The target is a CHAP domain-containing protein from Treponema sp.: MTLIDFVNKYIKTKVDFDGHYGPQCVDLYRQYCRDVWKIPHTGAVEGAKDLVERYEGLPEEKKHLCLVKGMYSGMEGDAAVWGATKNNPYGHVAIVLARKLDCMLVFEQDGFKKDGAKLAFRSCNNVIGYLRPWPKED

The starting binder is a nanobody (a single antibody domain), numbered sequentially along the chain shown: QVQLVESGGGLVQPGGSLRLSCAASRSISEMVMVGWYRQAPGKERESVASHYGFGYIGYADSVKGRFTISRDNAKNTVYLQMNSLKPEDTAVYYCTTYEAESNEFSWGQGTQVTVSS

Co-folded model of the target and the binder:
Amino acid sequence: MTLIDFVNKYIKTKVDFDGHYGPQCVDLYRQYCRDVWKIPHTGAVEGAKDLVERYEGLPEEKKHLCLVKGMYSGMEGDAAVWGATKNNPYGHVAIVLARKLDCMLVFEQDGFKKDGAKLAFRSCNNVIGYLRPWPKED
Amino acid sequence: QVQLVESGGGLVQPGGSLRLSCAASRSISEMVMVGWYRQAPGKERESVASHYGFGYIGYADSVKGRFTISRDNAKNTVYLQMNSLKPEDTAVYYCTTYEAESNEFSWGQGTQVTVSS
Repeated sequence: MTLIDFVNKYIKTKVDFDGHYGPQCVDLYRQYCRDVWKIPHTGAVEGAKDLVERYEGLPEEKKHLCLVKGMYSGMEGDAAVWGATKNNPYGHVAIVLARKLDCMLVFEQDGFKKDGAKLAFRSCNNVIGYLRPWPKED
Repeated sequence: QVQLVESGGGLVQPGGSLRLSCAASRSISEMVMVGWYRQAPGKERESVASHYGFGYIGYADSVKGRFTISRDNAKNTVYLQMNSLKPEDTAVYYCTTYEAESNEFSWGQGTQVTVSS
């Protein structure tokens, strides 16, 4: 399944990957890992920021996914991770479609609005890392 | 809220070409996505080509290399150039737009494309 196939399948739907706590941003990330990256099991996290902050303790993510730091390093197909803010101690994760300067077109799910997965523009500010498959060796 | 009017459909032989147009009732430059879907008889509506913000473009695998989506923001018009048409491309083609704020799609009335020898 391609990134575009994934967007078309889930747009406007509420993705609740594990059936707990309702649809959250991490639920969409886990669905993407399964459907697009073919990673069936991802590590438990308390918030999206832990995908970066606790990366060394996530063996399935480390096995399949390279962590790339750099606020403006986002590429098509990445999972972008934002850090905590005053109003969101858990951070956020979204799937990158494109980046232009300090702004990204992303596919995301917002657990607070609960209107399902959607496309949105997001600032790169406070991005703490990107997850993407390890490059293939020649 | 957005009115979309498709044109350019018709009957064409296999290997032929058609250019679909979609006129929008307001500016498309602010829309997160504009695109083309199609529905063949007895099948579900499927995405064909999508033109996203920042110039990101996606195609269904079945049309890659044959179809080209483009937009003209000055004319509020979206195009689909369809080359090397196959009988399997026979469908009603719908123009669509997506707005992130409302999380809503708008749809045109559709235009019939028939590829038959």

CHAP domains are often found in enzymes that cut bacterial cell walls. The target surface in play here has a greasy center, with I4 on a helix and L97, L105, L119 and F121 on strands. Around it lie charged residues: K12, E76, K113, D115 and K118.

The starting nanobody meets this surface with three loops. In CDR1, V32 rests on the target's L119 and F121. In CDR2, Y52 covers I4, L97, L105 and L119, F54 reaches across the strands from A98 to L105 and on to F121, and Y56 touches I4 and L97 while hydrogen-bonding to E76. In CDR3, Y98 and F105 both contact I11, while N103 and E104 engage the charged edge.

Everything below, structures and outcomes alike, comes from computation; none of these nanobodies has been made or put to a binding test. Each trial modifies the current lead, which is replaced only when a variant ranks higher.

## Trial 1: V32G/G53S/N103D

What happens when one residue in each loop changes at once, with V32G in CDR1, G53S in CDR2 and N103D in CDR3? The trio is strongly disfavored by the calculation, and the starting design remains the current lead. V32 had covered the target's L119 and F121, G53 had made only slight contact with L105 and F121, and N103 had hydrogen-bonded to K12 through its own backbone and to the backbone of D115 through its side chain. The variant has no reliable predicted placement, so its new contacts can't be read. One plausible factor is that glycine gives up V32's greasy side chain, but the three swaps aren't separated.

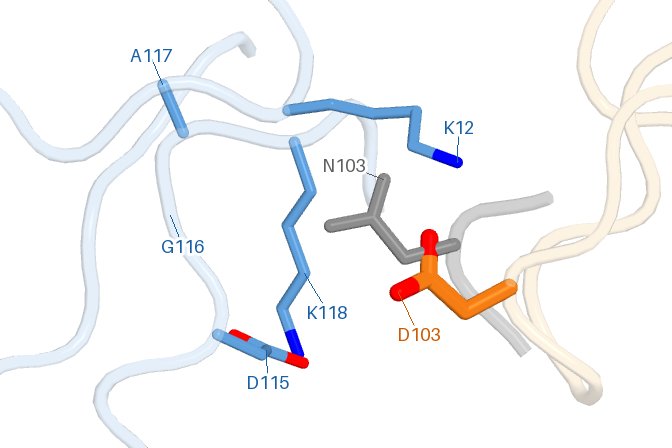
N103D laid onto the earlier design's pose, near the target's K12, D115, G116, A117 and K118; the old side chain is gray, the new one orange and the target's residues blue. Dashes in these pictures mark polar contacts in a single prediction; the discussion ignores those that don't recur across predictions.

## Trial 2: Y52N/Y56P

Can CDR2 do without two of its tyrosines, through Y52N and Y56P? This pair ranks far lower, so the lead is unchanged. Y52 had been lying against the target's I4, L97, L105 and L119, and Y56 against I4, E76 and L97 with a hydrogen bond to E76. The model finds no dependable position for the variant. Small, polar asparagine is probably a poor replacement for an aromatic ring on such a greasy patch, though the share owed to Y56P is unknown.

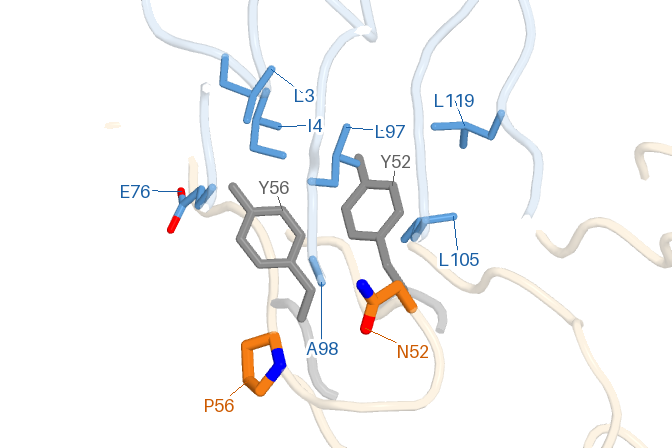
Y52N and Y56P laid onto the earlier design's pose, near the target's L3, I4, E76, L97, A98, L105 and L119.

## Trial 3: Y98E/E99S

In CDR3, what if Y98E adds a negative charge while E99S removes one next door? The calculation finds the exchange very unfavorable, and it is not carried forward. Y98 had touched the target's I11 and L119 and hydrogen-bonded to the backbone of L119; E99 had no steady contact to lose. With no trustworthy pose for the variant, the cause stays open, but a charged side chain is likely to sit badly against I11 and L119.

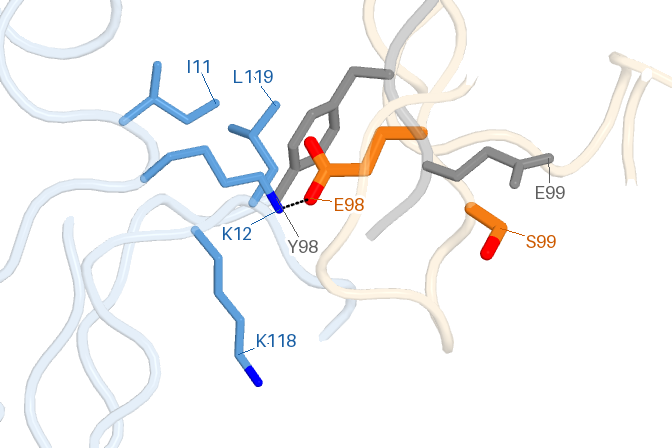
Y98E and E99S near the target's I11, K12, K118 and L119.

## Trial 4: Y52F

Does Y52 need its hydroxyl group, the only thing Y52F takes away? Apparently not: the swap comes out level with the current lead, which stays in place. F52 keeps all the contacts of Y52, with the target's I4, L97, L105 and L119. The aromatic ring presumably matters more here than the hydroxyl.

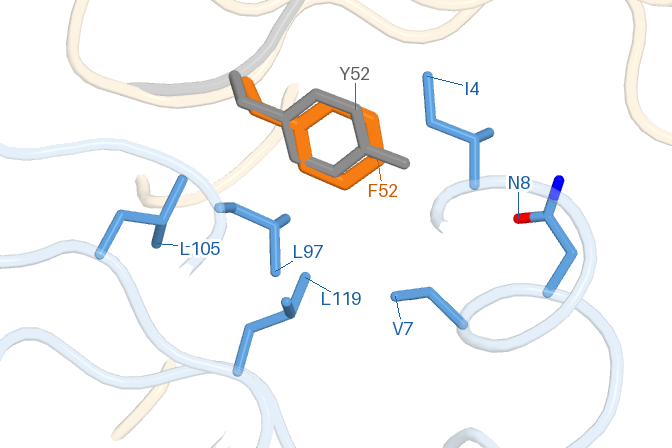
Y52F near the target's I4, V7, N8, L97, L105 and L119.

## Trial 5: V32S/Y56R/F105Y

How does the design take a more polar set, with V32S in CDR1, Y56R in CDR2 and F105Y in CDR3? It ranks far lower, and the lead holds. V32 had covered the target's L119 and F121, Y56 had combined contacts to I4 and L97 with its E76 hydrogen bond, and F105 had sat on I11 and K12. No confident arrangement emerges for the variant. Serine's polarity may suit L119 and F121 poorly, but any of the three swaps could be to blame.

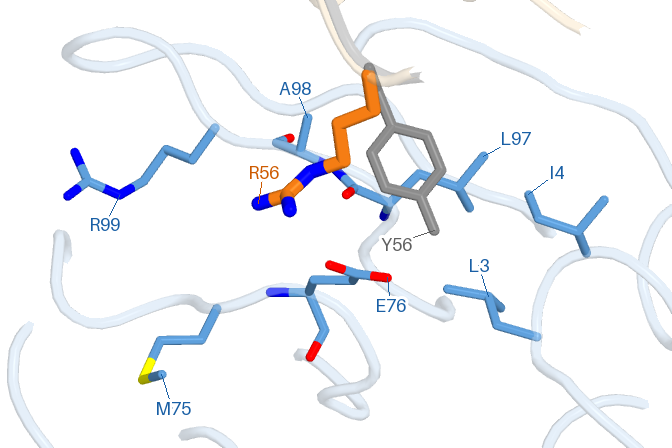
Y56R laid onto the earlier design's pose, near the target's L3, I4, M75, E76, L97, A98 and R99.

## Trial 6: F105L

Is an aromatic ring required at CDR3 position 105, or will F105L do? The two rank about the same, so F105 stays. L105 of the binder still touches the target's K12 but loses I11, and Y98 loses its hydrogen bond to the backbone of L119. In return, the binder's Y37 and S47 now contact the target's N8. These gains and losses may roughly cancel.

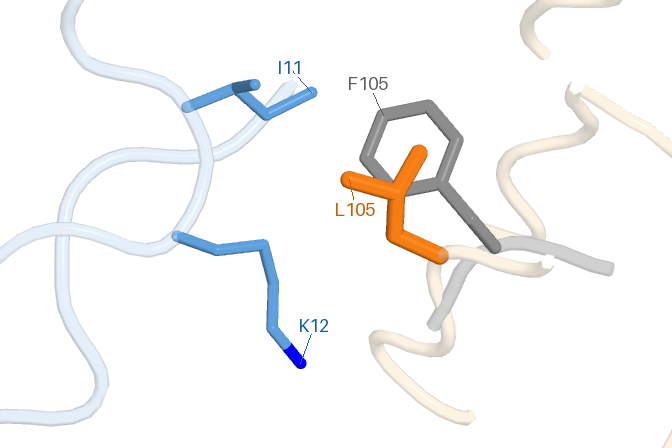
F105L near the target's I11 and K12.

## Trial 7: Y52G/F54N/Y56E

What remains of CDR2 if three aromatic residues go together, as Y52G, F54N and Y56E? Very little, by the calculation, which disfavors the variant heavily; the lead is kept. Y52 and Y56 had covered the greasy patch around the target's I4 and L97, while F54 had touched A98, R99, K100, C103, M104, L105 and F121. The variant can't be placed with confidence. Losing so much aromatic surface at once is a likely reason, though no single swap can be singled out.

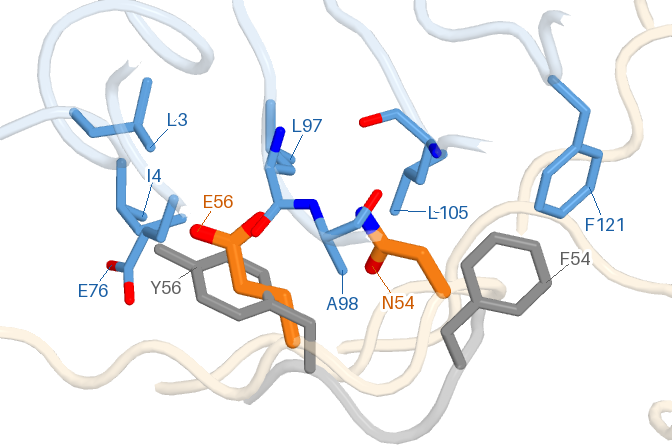
F54N and Y56E laid onto the earlier design's pose, near the target's L3, I4, E76, L97, A98, L105 and F121.

## Trial 8: F105N

Position 105 again: can a small polar side chain serve there, as F105N? It ranks on a par with the current lead and isn't adopted. N105 gives up F105's contact with the target's I11 but hydrogen-bonds to K12. Nearby, N103 drops its own backbone hydrogen bond to K12, yet now touches K12 and hydrogen-bonds to the backbone of A117. The new polar contacts may make up for the lost greasy one.

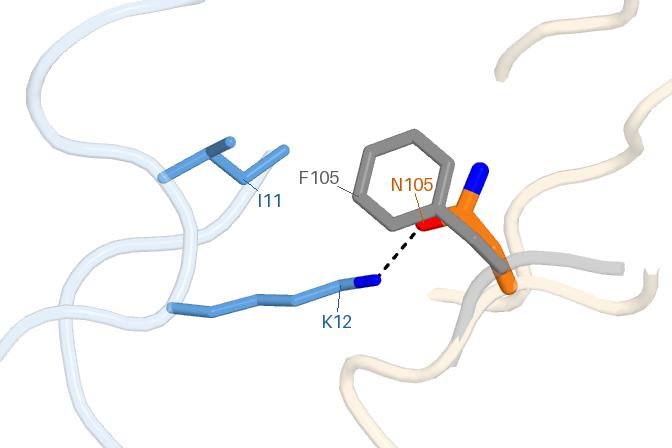
F105N near the target's I11 and K12.

## Trial 9: Y56D/E104D

What do two aspartates do, Y56D in CDR2 and E104D in CDR3? Together they are computed to be highly unfavorable, and the lead doesn't move. Y56 had hydrogen-bonded to the target's E76 and rested on I4 and L97; E104 had formed a salt bridge with K12. No clear pose survives for comparison. D56 would put a negative charge near E76, which is also negative, a probable handicap, but the effect of shortening E104 can't be told apart from it.

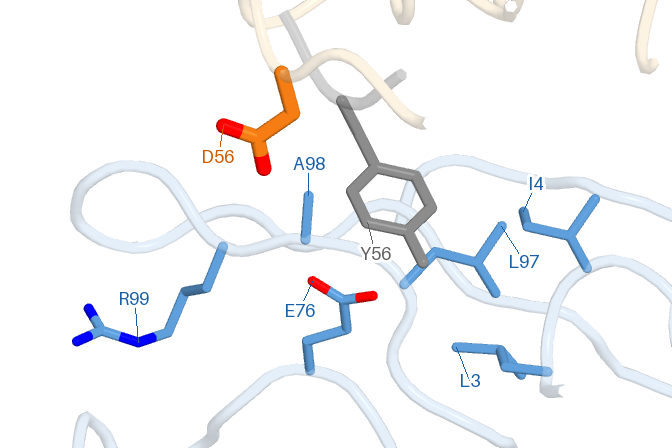
Y56D near the target's L3, I4, E76, L97, A98 and R99.

## Trial 10: F54P/Y98W

Could F54P in CDR2 be tolerated alongside a larger aromatic in CDR3, Y98W? The calculation says no, by a wide margin, and the lead is retained. F54 had the broadest set of contacts in the interface, from the target's A98 to F121, and Y98 had paired its I11 and L119 contacts with a hydrogen bond to the backbone of L119. The variant's placement is uncertain. Proline lacks F54's aromatic ring, which may contribute; whether W98 helps or hurts is hidden.

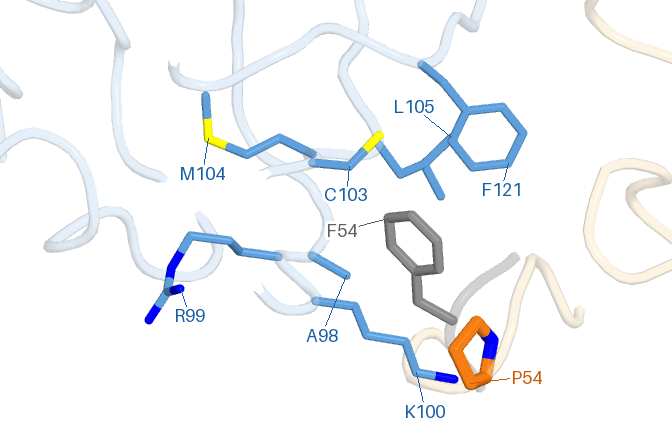
F54P laid onto the earlier design's pose, near the target's A98, R99, K100, C103, M104, L105 and F121.

## Trial 11: G53A

What does a single methyl group do in CDR2, when G53A is tried alone? It ranks higher and becomes the current lead. G53 had only grazed the target's L105 and F121, whereas A53 settles against F121. The small greasy addition probably suits that aromatic neighbor, and with no other swap present, the predicted gain belongs to G53A.

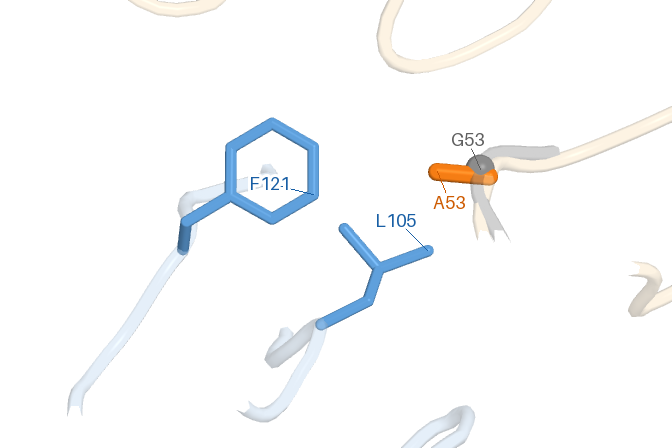
G53A near the target's L105 and F121.

## Trial 12: A53S/F105W

With alanine now at 53, what follows from A53S in CDR2 and F105W in CDR3? A steep drop in rank, so A53 and F105 both stay. A53 had been touching the target's F121, and F105 had been touching I11 and K12; the variant offers no confident pose to set against them. Serine is more polar than alanine beside F121, and tryptophan is bulkier than phenylalanine, but the contacts don't show which matters.

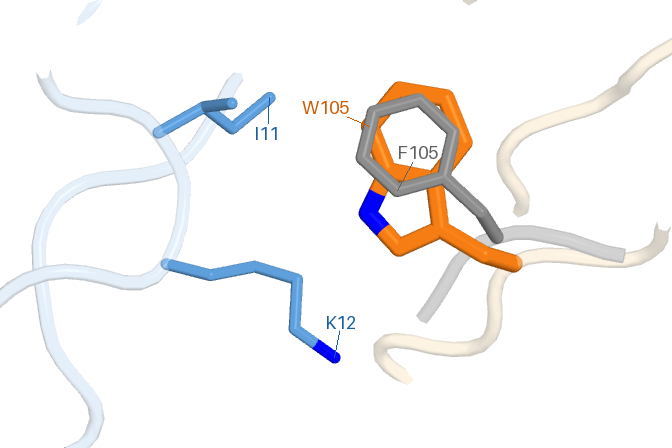
F105W laid onto the earlier design's pose, near the target's I11 and K12.

## Trial 13: M31F/V32A

How do two neighboring CDR1 swaps fare, M31F and V32A? The pair is favored by the calculation and becomes the current lead. Neither M31 nor F31 has a steady target contact, and A32, though smaller than V32, still rests on the target's L119 and F121. Elsewhere, the binder's Y56 now also touches L3, and its A100 reaches F121. Those added contacts may explain the gain, but not which swap brings it.

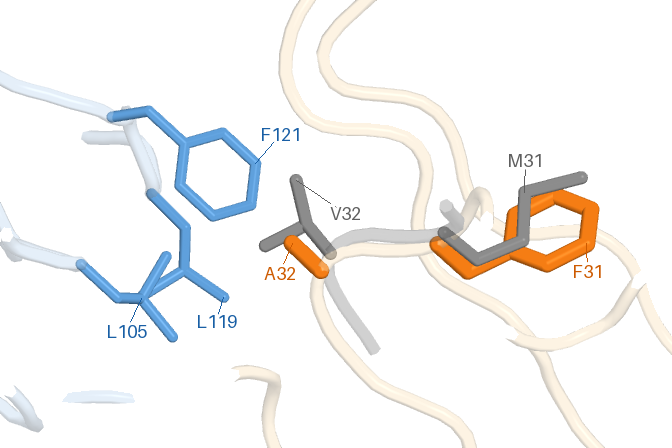
V32A and M31F near the target's L105, L119 and F121.

## Trial 14: F54I/Y56T

Can CDR2 manage with smaller side chains, as F54I and Y56T? The swaps rank far lower, and the lead stands. This time the contacts can be compared. I54 keeps most of what F54 touched, losing only the target's R99. T56 loses more: Y56's contacts with L3, I4, E76 and L97 and its E76 hydrogen bond give way to one hydrogen bond to the backbone of L97. The reduced greasy contact at 56 is a likely factor, though F54I may share the cost.

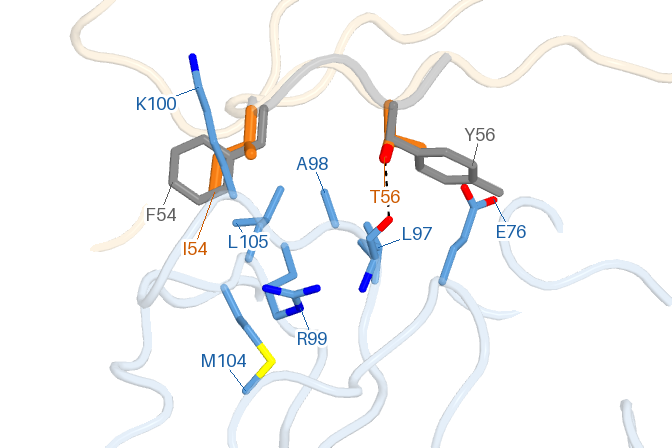
F54I and Y56T near the target's E76, L97, A98, R99, K100, M104 and L105.

## Trial 15: Y56L/E99S/N103R

What if CDR2 takes Y56L while CDR3 takes E99S and N103R? The trio ranks higher and becomes the current lead. L56 keeps contact with the target's I4, E76 and L97, but gives up L3 and the hydrogen bond to E76. Position 99 has no steady contact before or after. N103 had hydrogen-bonded to K12 and D115 and touched K118; R103 forms a salt bridge with D115 and still touches K118, despite lying near the like charges of K113 and K118. Y98 loses its hydrogen bond to the backbone of L119. The new salt bridge may outweigh these losses, but the swaps weren't tried separately.

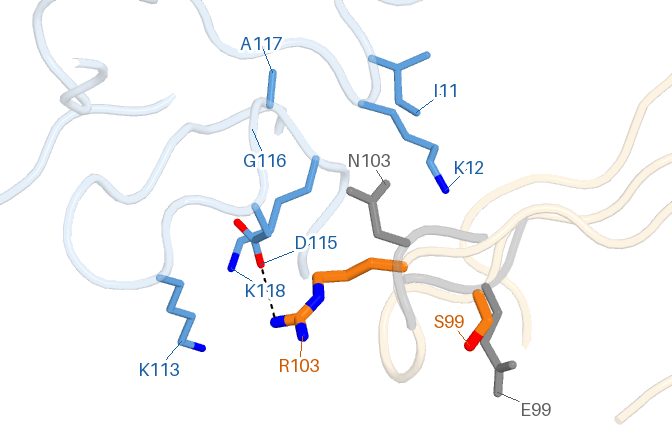
N103R and E99S near the target's I11, K12, K113, D115, G116, A117 and K118.

## What this target wants from a binder

The lead after Trial 15 is the best design overall, predicted to rank far above the start: QVQLVESGGGLVQPGGSLRLSCAASRSISEFAMVGWYRQAPGKERESVASHYAFGLIGYADSVKGRFTISRDNAKNTVYLQMNSLKPEDTAVYYCTTYSAESREFSWGQGTQVTVSS

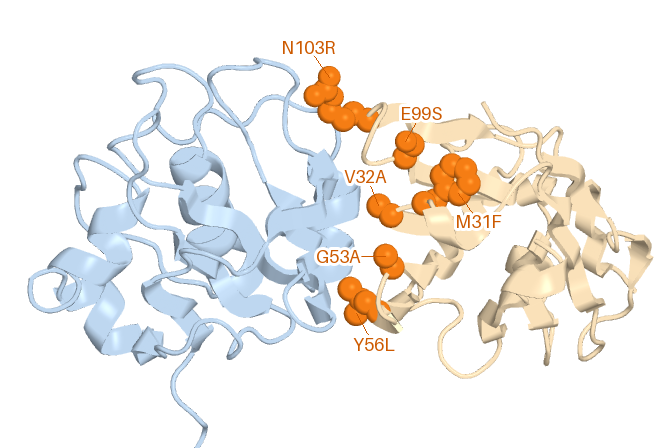
The whole final complex, with the target in pale blue, the binder in pale orange, and the side chains that differ from the start as orange spheres.

The predictions favor a greasy CDR2 over the target's strands. Position 52 wants an aromatic ring, with tyrosine and phenylalanine equivalent. F54 has the widest reach, and every variant that replaced it fell far behind, though always with other swaps. Position 53 suits alanine, the one gain seen in isolation; serine there appeared only in losing combinations. At 56, tyrosine and leucine both feature in leading designs, while proline, threonine and charged residues came only with large losses.

In CDR1, a small greasy residue at 32 fits L119 and F121; glycine and serine fared badly, again in company. In CDR3, Y98 is best kept, since both combinations that changed it failed, and E104 is worth keeping for its salt bridge with K12. Position 103 can use a positive charge to reach D115, even with lysines close by. Position 105 is forgiving: phenylalanine, leucine and asparagine rank alike.

The main things to avoid, then, are polar or charged side chains against the greasy center, and stripping several aromatic residues from CDR2 at once.